The target is Increased rDNA silencing protein 4 (EH domain) from Pyricularia oryzae.

Target sequence: ERRRYEALWASNRGLLLPPKDGGVGQQHQQQQPEDLVANVVVRDLWSRSRLPHDELAEVWDLVDLGRRGSLSKEEFVVGMWLIDMRLRGRKIPPRVSQSVWDSVKGL

Starting nanobody, numbered sequentially along the chain: EVQLVESGGGLVQPGGSLRLSCAASGFTGFIYMMGWFRQAPGQEREFVALIKGYNGRADYEDSAKGRFTISRDNAKNTVYLQMNSLKPEDTGVYFCAATVAFGRGRGEYDYWGQGTQVTVSS

Here is the predicted structure of the unmutated complex.
Amino acid sequence: ERRRYEALWASNRGLLLPPKDGGVGQQHQQQQPEDLVANVVVRDLWSRSRLPHDELAEVWDLVDLGRRGSLSKEEFVVGMWLIDMRLRGRKIPPRVSQSVWDSVKGL
Amino acid sequence: EVQLVESGGGLVQPGGSLRLSCAASGFTGFIYMMGWFRQAPGQEREFVALIKGYNGRADYEDSAKGRFTISRDNAKNTVYLQMNSLKPEDTGVYFCAATVAFGRGRGEYDYWGQGTQVTVSS
Repeated sequence: ERRRYEALWASNRGLLLPPKDGGVGQQHQQQQPEDLVANVVVRDLWSRSRLPHDELAEVWDLVDLGRRGSLSKEEFVVGMWLIDMRLRGRKIPPRVSQSVWDSVKGL
Repeated sequence: EVQLVESGGGLVQPGGSLRLSCAASGFTGFIYMMGWFRQAPGQEREFVALIKGYNGRADYEDSAKGRFTISRDNAKNTVYLQMNSLKPEDTGVYFCAATVAFGRGRGEYDYWGQGTQVTVSS
């Protein structure tokens, strides 16, 4: 499961992202958005689960720690895990525990 | 046709209160997020408050915390901004905004109203 989530992240990172910092003074930094998955890409991928959009929005808000319109690798992987939990009939938790975040740290 | 219509702006003395309303019409689906922005003359439009559609959770810019309250009436598809303890710095045109797509940043809204003027002056 984790390997599958990582493969999806790798295939979609950097797509449809603007240059880092949106052109403000750091237009020339090449710390590339390729390490992030854009919200548009995530919305497309997660809609394939056929879960209701309000549940997908809930998952997004649970994992979007940076509040920047994109997800890091760790955030994306946890989001995919929450979607898989929901598809198996489990309830989306009100928060993601620190132990879950620790388990994906360093990916 | 999607429309956002603001109302409730006006002239108020410092320390006063106003309640802004934003009526949303023409949306055919789930509205992920609605928000309020303001723009003073010569300034960039800035975020004031947002409210999430699925759980009603609100977020505020720092200067609004404790003074402003955003709320939503889902039956009327209307969002409110209760503004208390108003200051001259709160003067500006207040815009309502909405998006149907999750994952938007707080400045990334698809639909915008025309704005309502708020003036805080003695």

All structures and binding effects here are predicted by computer, not measured in a lab.

What does K52Y do in the nanobody's CDR2 loop, where K52 forms a salt bridge with the target's D61? The variant is predicted to bind worse, so the starting nanobody remains the parent sequence. The tyrosine cannot be placed reliably, but the likely cost is the loss of a positive charge opposite the aspartate.

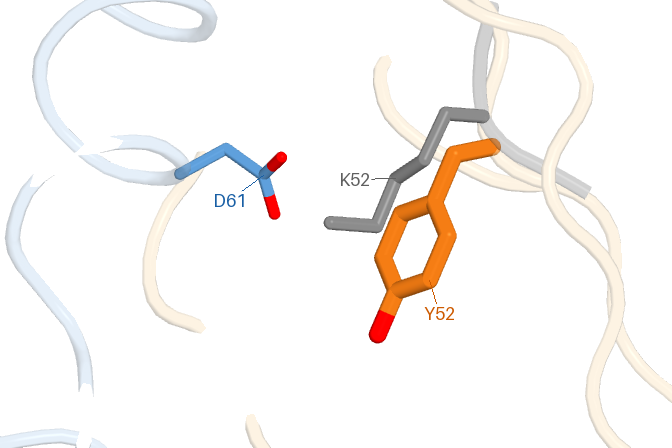
K52Y beside target D61, with the old side chain in gray, the new one in orange and the target residue in blue. These views use one predicted model apiece and draw its polar contacts as dashes; some don't hold up in repeat predictions, and the text doesn't count them.

How does A101L fare in CDR3, where the alanine rests against target R43? It is predicted to be harmless, with no clear gain, and is not kept. Leucine lies against the same arginine, which suggests there is room for a larger nonpolar side chain.

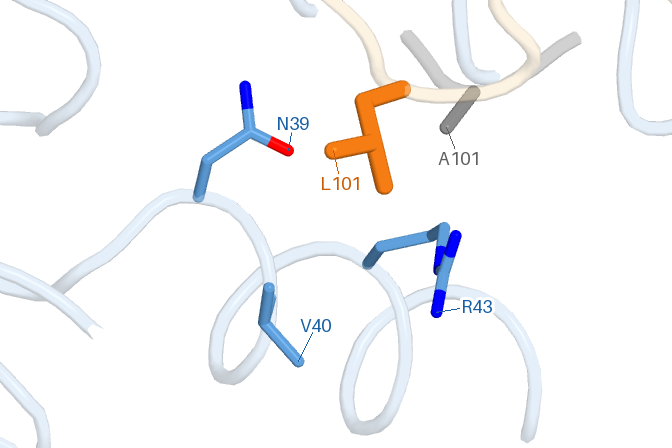
A101L with target residues N39, V40 and R43.

What happens when F30G removes a CDR1 ring that leans on target D54? Predicted binding is stronger, and this variant becomes the parent sequence. G30 only grazes target H53, but the nanobody shifts its pose, bringing its F102 against that histidine. The bulky ring may have prevented a better fit.

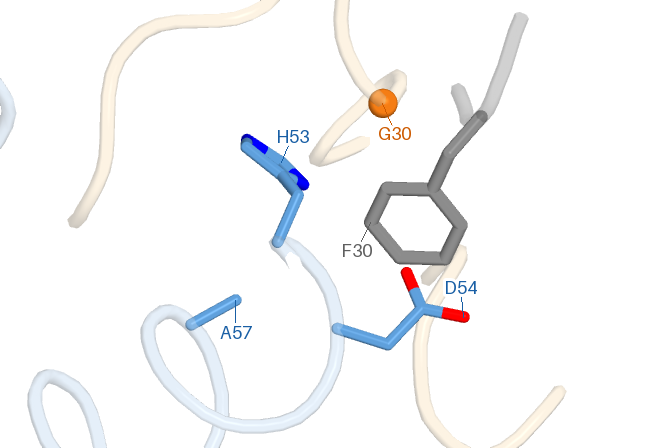
F30G with target residues H53, D54 and A57.

The nanobody's V100 makes only light contact with target R43 and H53, so what comes of V100Q? Predicted binding is about the same, and valine stays. Q100 makes backbone hydrogen bonds with both residues, though these bring no evident advantage.

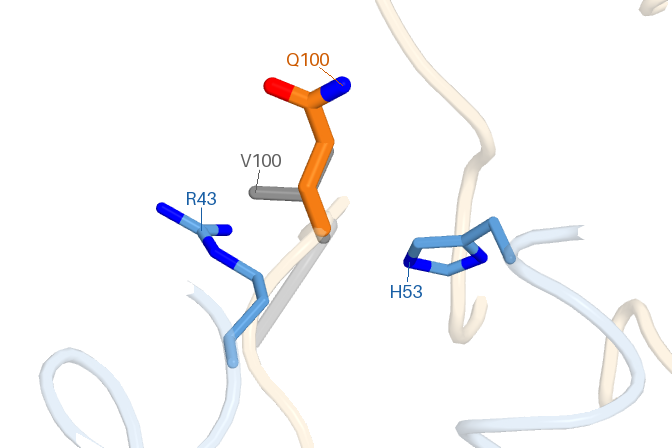
V100Q with target residues R43 and H53.

What about F102P, at a residue that nestles among target R43, H53, L56, A57 and W60 and makes a backbone hydrogen bond with N39? This is a far poorer predicted binder and is dropped. No dependable pose emerges. Proline probably cannot fill the largely nonpolar pocket as the aromatic ring does, and it also constrains the loop and removes a backbone hydrogen bond donor.

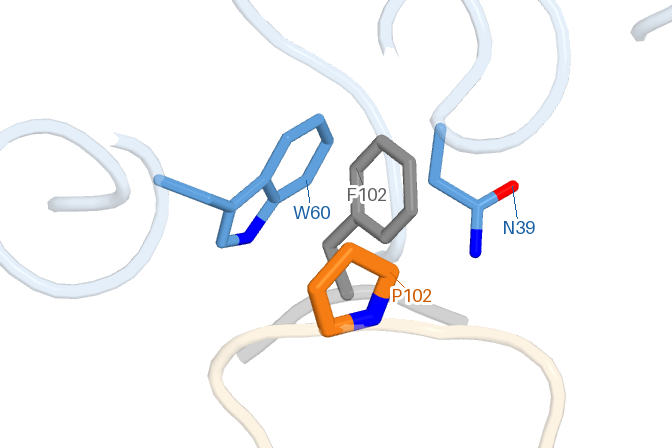
F102P with target N39 and W60, the old binder overlaid on the new pose.

How does Y54R play out, given that the tyrosine lies across target D54, A57, E58 and D61 and hydrogen bonds to D61? The mutation is expected to hurt badly and is rejected. The arginine's placement is uncertain. Its charge complements this acidic helix, but apparently that cannot replace the fit of a flat ring tipped with a hydroxyl.

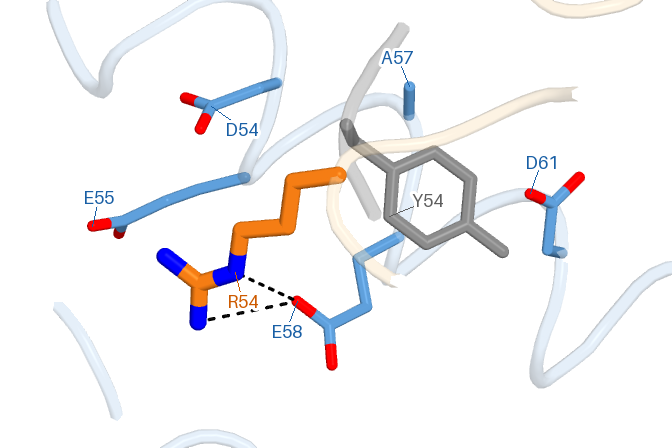
Y54R with target residues D54, E55, A57, E58 and D61.

What does V100T+A101L do, when in the parent sequence V100 skims target R43 and H53 and A101 now just brushes N39? The pair is predicted to be helpful, and both mutations join F30G in the parent sequence. T100 hydrogen bonds to target R43 and makes a backbone hydrogen bond with H53, while L101 settles against V40 and R43. Threonine adds a hydroxyl to a valine-like shape, and leucine adds nonpolar surface. Either or both could matter, since A101L was neutral alone only on an earlier parent sequence and V100T is untested alone.

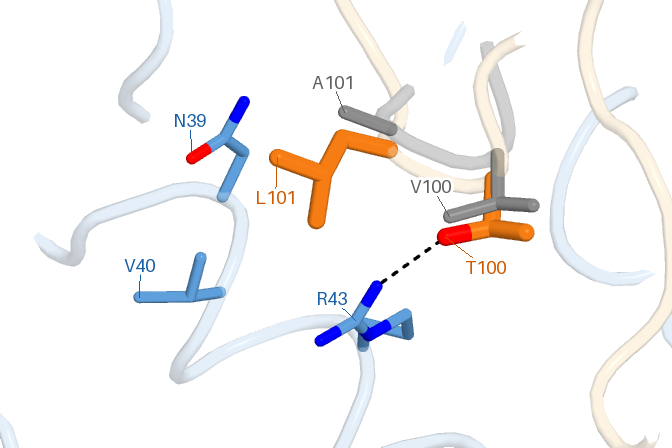
V100T+A101L with target residues N39, V40 and R43.

And I31L+T100F, which replaces that hydrogen-bonding threonine along with an isoleucine at the edge of target H53 and D54? Predicted binding is much weaker, so neither is kept. L31 touches the target as lightly as before. F100 presses on target R43 and makes backbone hydrogen bonds with it and H53, but the hydroxyl is gone and the nanobody's L101 loses its contact with R43. Crowding by the ring is plausible, though the two mutations are not tested separately.

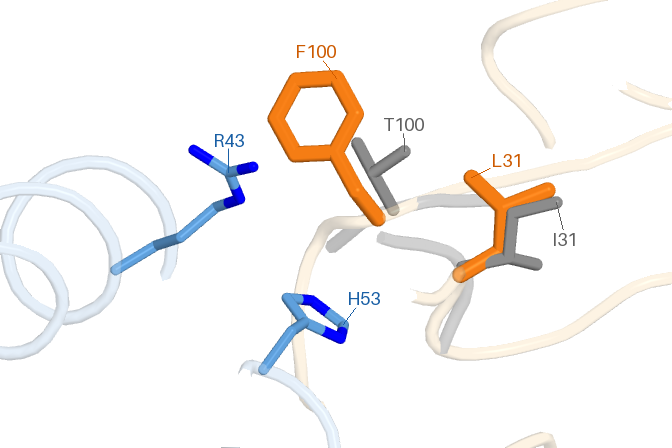
I31L+T100F with target residues R43 and H53.

Does R104G matter, at a CDR3 arginine with no lasting target contact? It is predicted to be neutral, and the parent sequence keeps R104. Glycine finds no steady partner either, while the nanobody's K52 ends up near the similarly charged target R67. The side chain at 104 seems to contribute little.

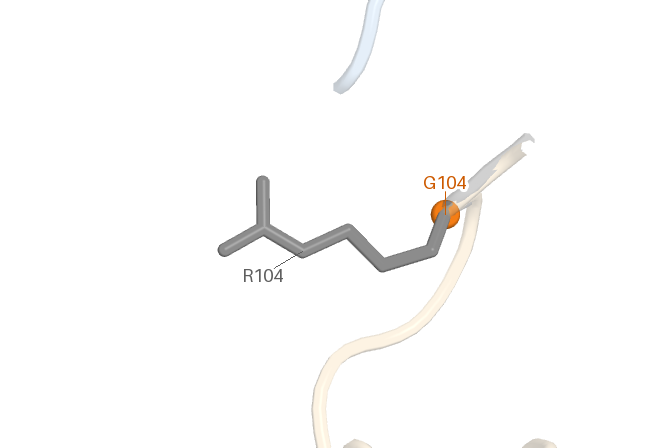
R104G, with no target residue near enough to draw.

What if G30F restores the original ring where glycine now grazes target H53? The reversal is predicted to be harmful, so glycine stays. F30 sits against target H53 and D54, and in CDR3, F102 reaches target V42 and G103 makes a backbone hydrogen bond with N39. However, T100 loses its hydrogen bonds to target R43 and H53, and L101 loses V40. As with the earlier removal, this suggests that bulk at position 30 changes how CDR3 is seated.

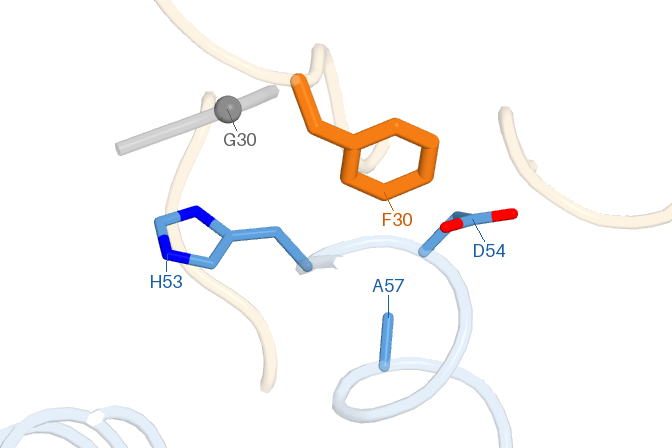
G30F with target residues H53, D54 and A57.

What is the effect of I31S, where the isoleucine only just reaches target H53 and D54? The variant is expected to bind about as well as the parent sequence and is not adopted. S31 makes backbone hydrogen bonds with both residues. The nanobody's G29 bonds to target H53, backbone to backbone, and L101 meets target N39. Meanwhile, its Y32 gives up target A57 and D61, including the hydrogen bond to D61, for contact with H53. The gains and losses may cancel.

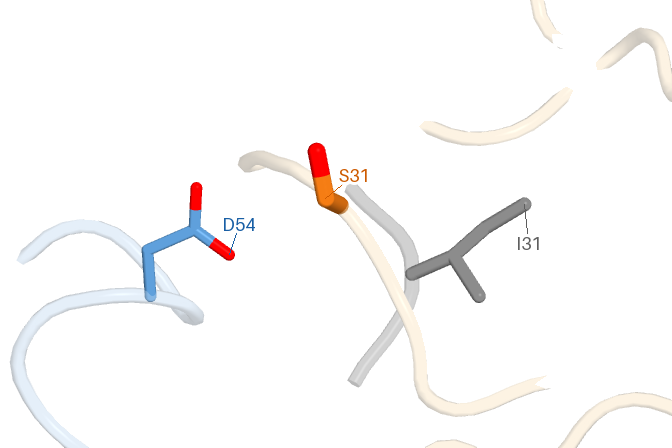
I31S with target D54, the old binder overlaid on the new pose.

How about G53I, at a CDR2 glycine in faint contact with target D54? The result is a better predicted binder and becomes the parent sequence. Isoleucine's contact with D54 is just as faint, so the contacts do not explain the gain.

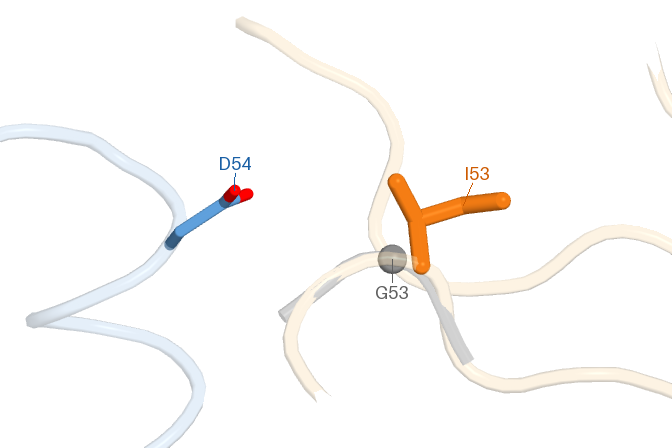
G53I with target residue D54.

What follows from Y54R+L101Y, changing both the tyrosine that spans target D54, A57, E58 and D61 and the leucine against target V40 and R43? The pair is predicted to bind far worse and is discarded. Neither new residue can be positioned with confidence. Y54R was very damaging alone in the earlier prediction and may be enough to explain this, leaving the effect of L101Y unknown.

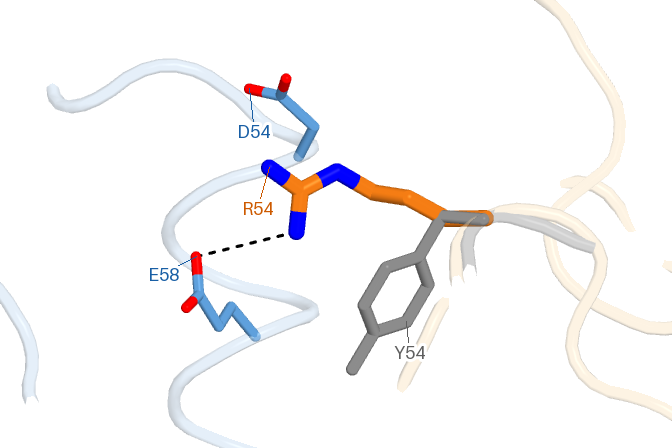
Y54R with target D54 and E58, the old binder overlaid on the new pose.

Where does G29S+G103K lead, with G29 brushing target H53 and G103 skimming target W60, D64 and G69? It is expected to hurt, and both glycines stay. S29 still only brushes H53, and K103 lightly touches target N39, W60 and D64. New contacts link the nanobody's G30, L101 and F102 to target H53, N39 and V42, respectively, but T100 and F102 both lose their hold on H53. The loops may need the small size or flexibility of one or both glycines.

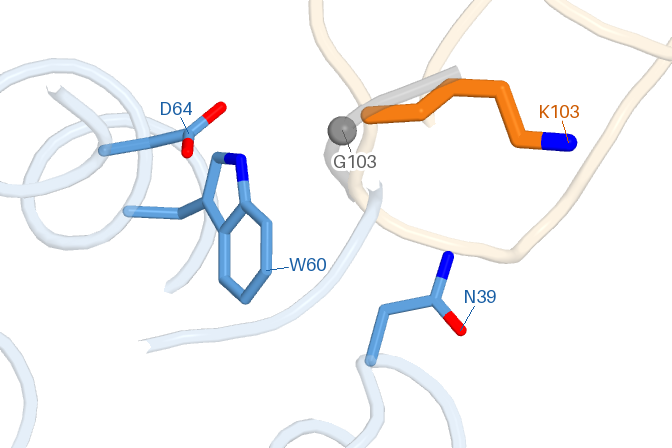
G103K with target residues N39, W60 and D64.

The best design overall is F30G+G53I+V100T+A101L. It is predicted to bind far better than the starting nanobody, with moderate confidence in the modelled interface.

Final sequence: EVQLVESGGGLVQPGGSLRLSCAASGFTGGIYMMGWFRQAPGQEREFVALIKIYNGRADYEDSAKGRFTISRDNAKNTVYLQMNSLKPEDTGVYFCAATTLFGRGRGEYDYWGQGTQVTVSS

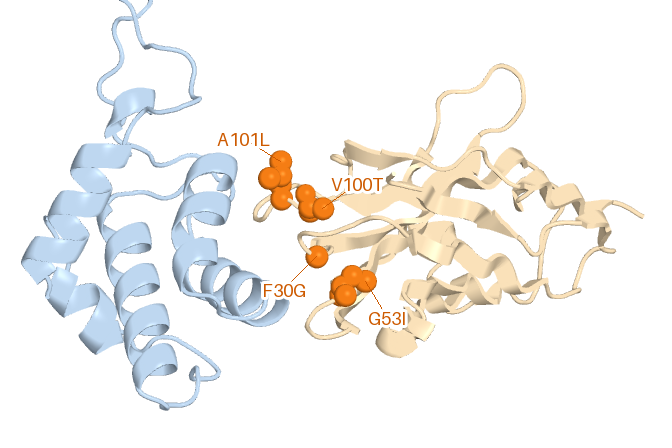
The whole final complex, with the target in pale blue, the binder in pale orange and the side chains that differ from the start as orange spheres.

Against this target, the predictions favor a binder that covers two neighboring patches. On the acidic helix running through target D54, A57, E58 and D61, they favor a tyrosine at binder position 54 and a lysine at 52 to pair with D61. The binder's Y32 also hydrogen bonds to D61, though that contact appears replaceable. Around target R43, they favor an aromatic ring at 102 reaching toward L56 and W60, supported by the combination of a small hydroxyl-bearing residue at 100 and a leucine at 101. At the margins, they prefer glycine at 30 and, for unclear reasons, isoleucine at 53.

The predictions argue against a bulky ring at binder position 30, tyrosine at 52, proline at 102, and arginine at 54, however well its charge seems to match. With less certainty, because the mutations came in pairs, they also discourage a large aromatic at 100 and replacing the glycines at 29 and 103.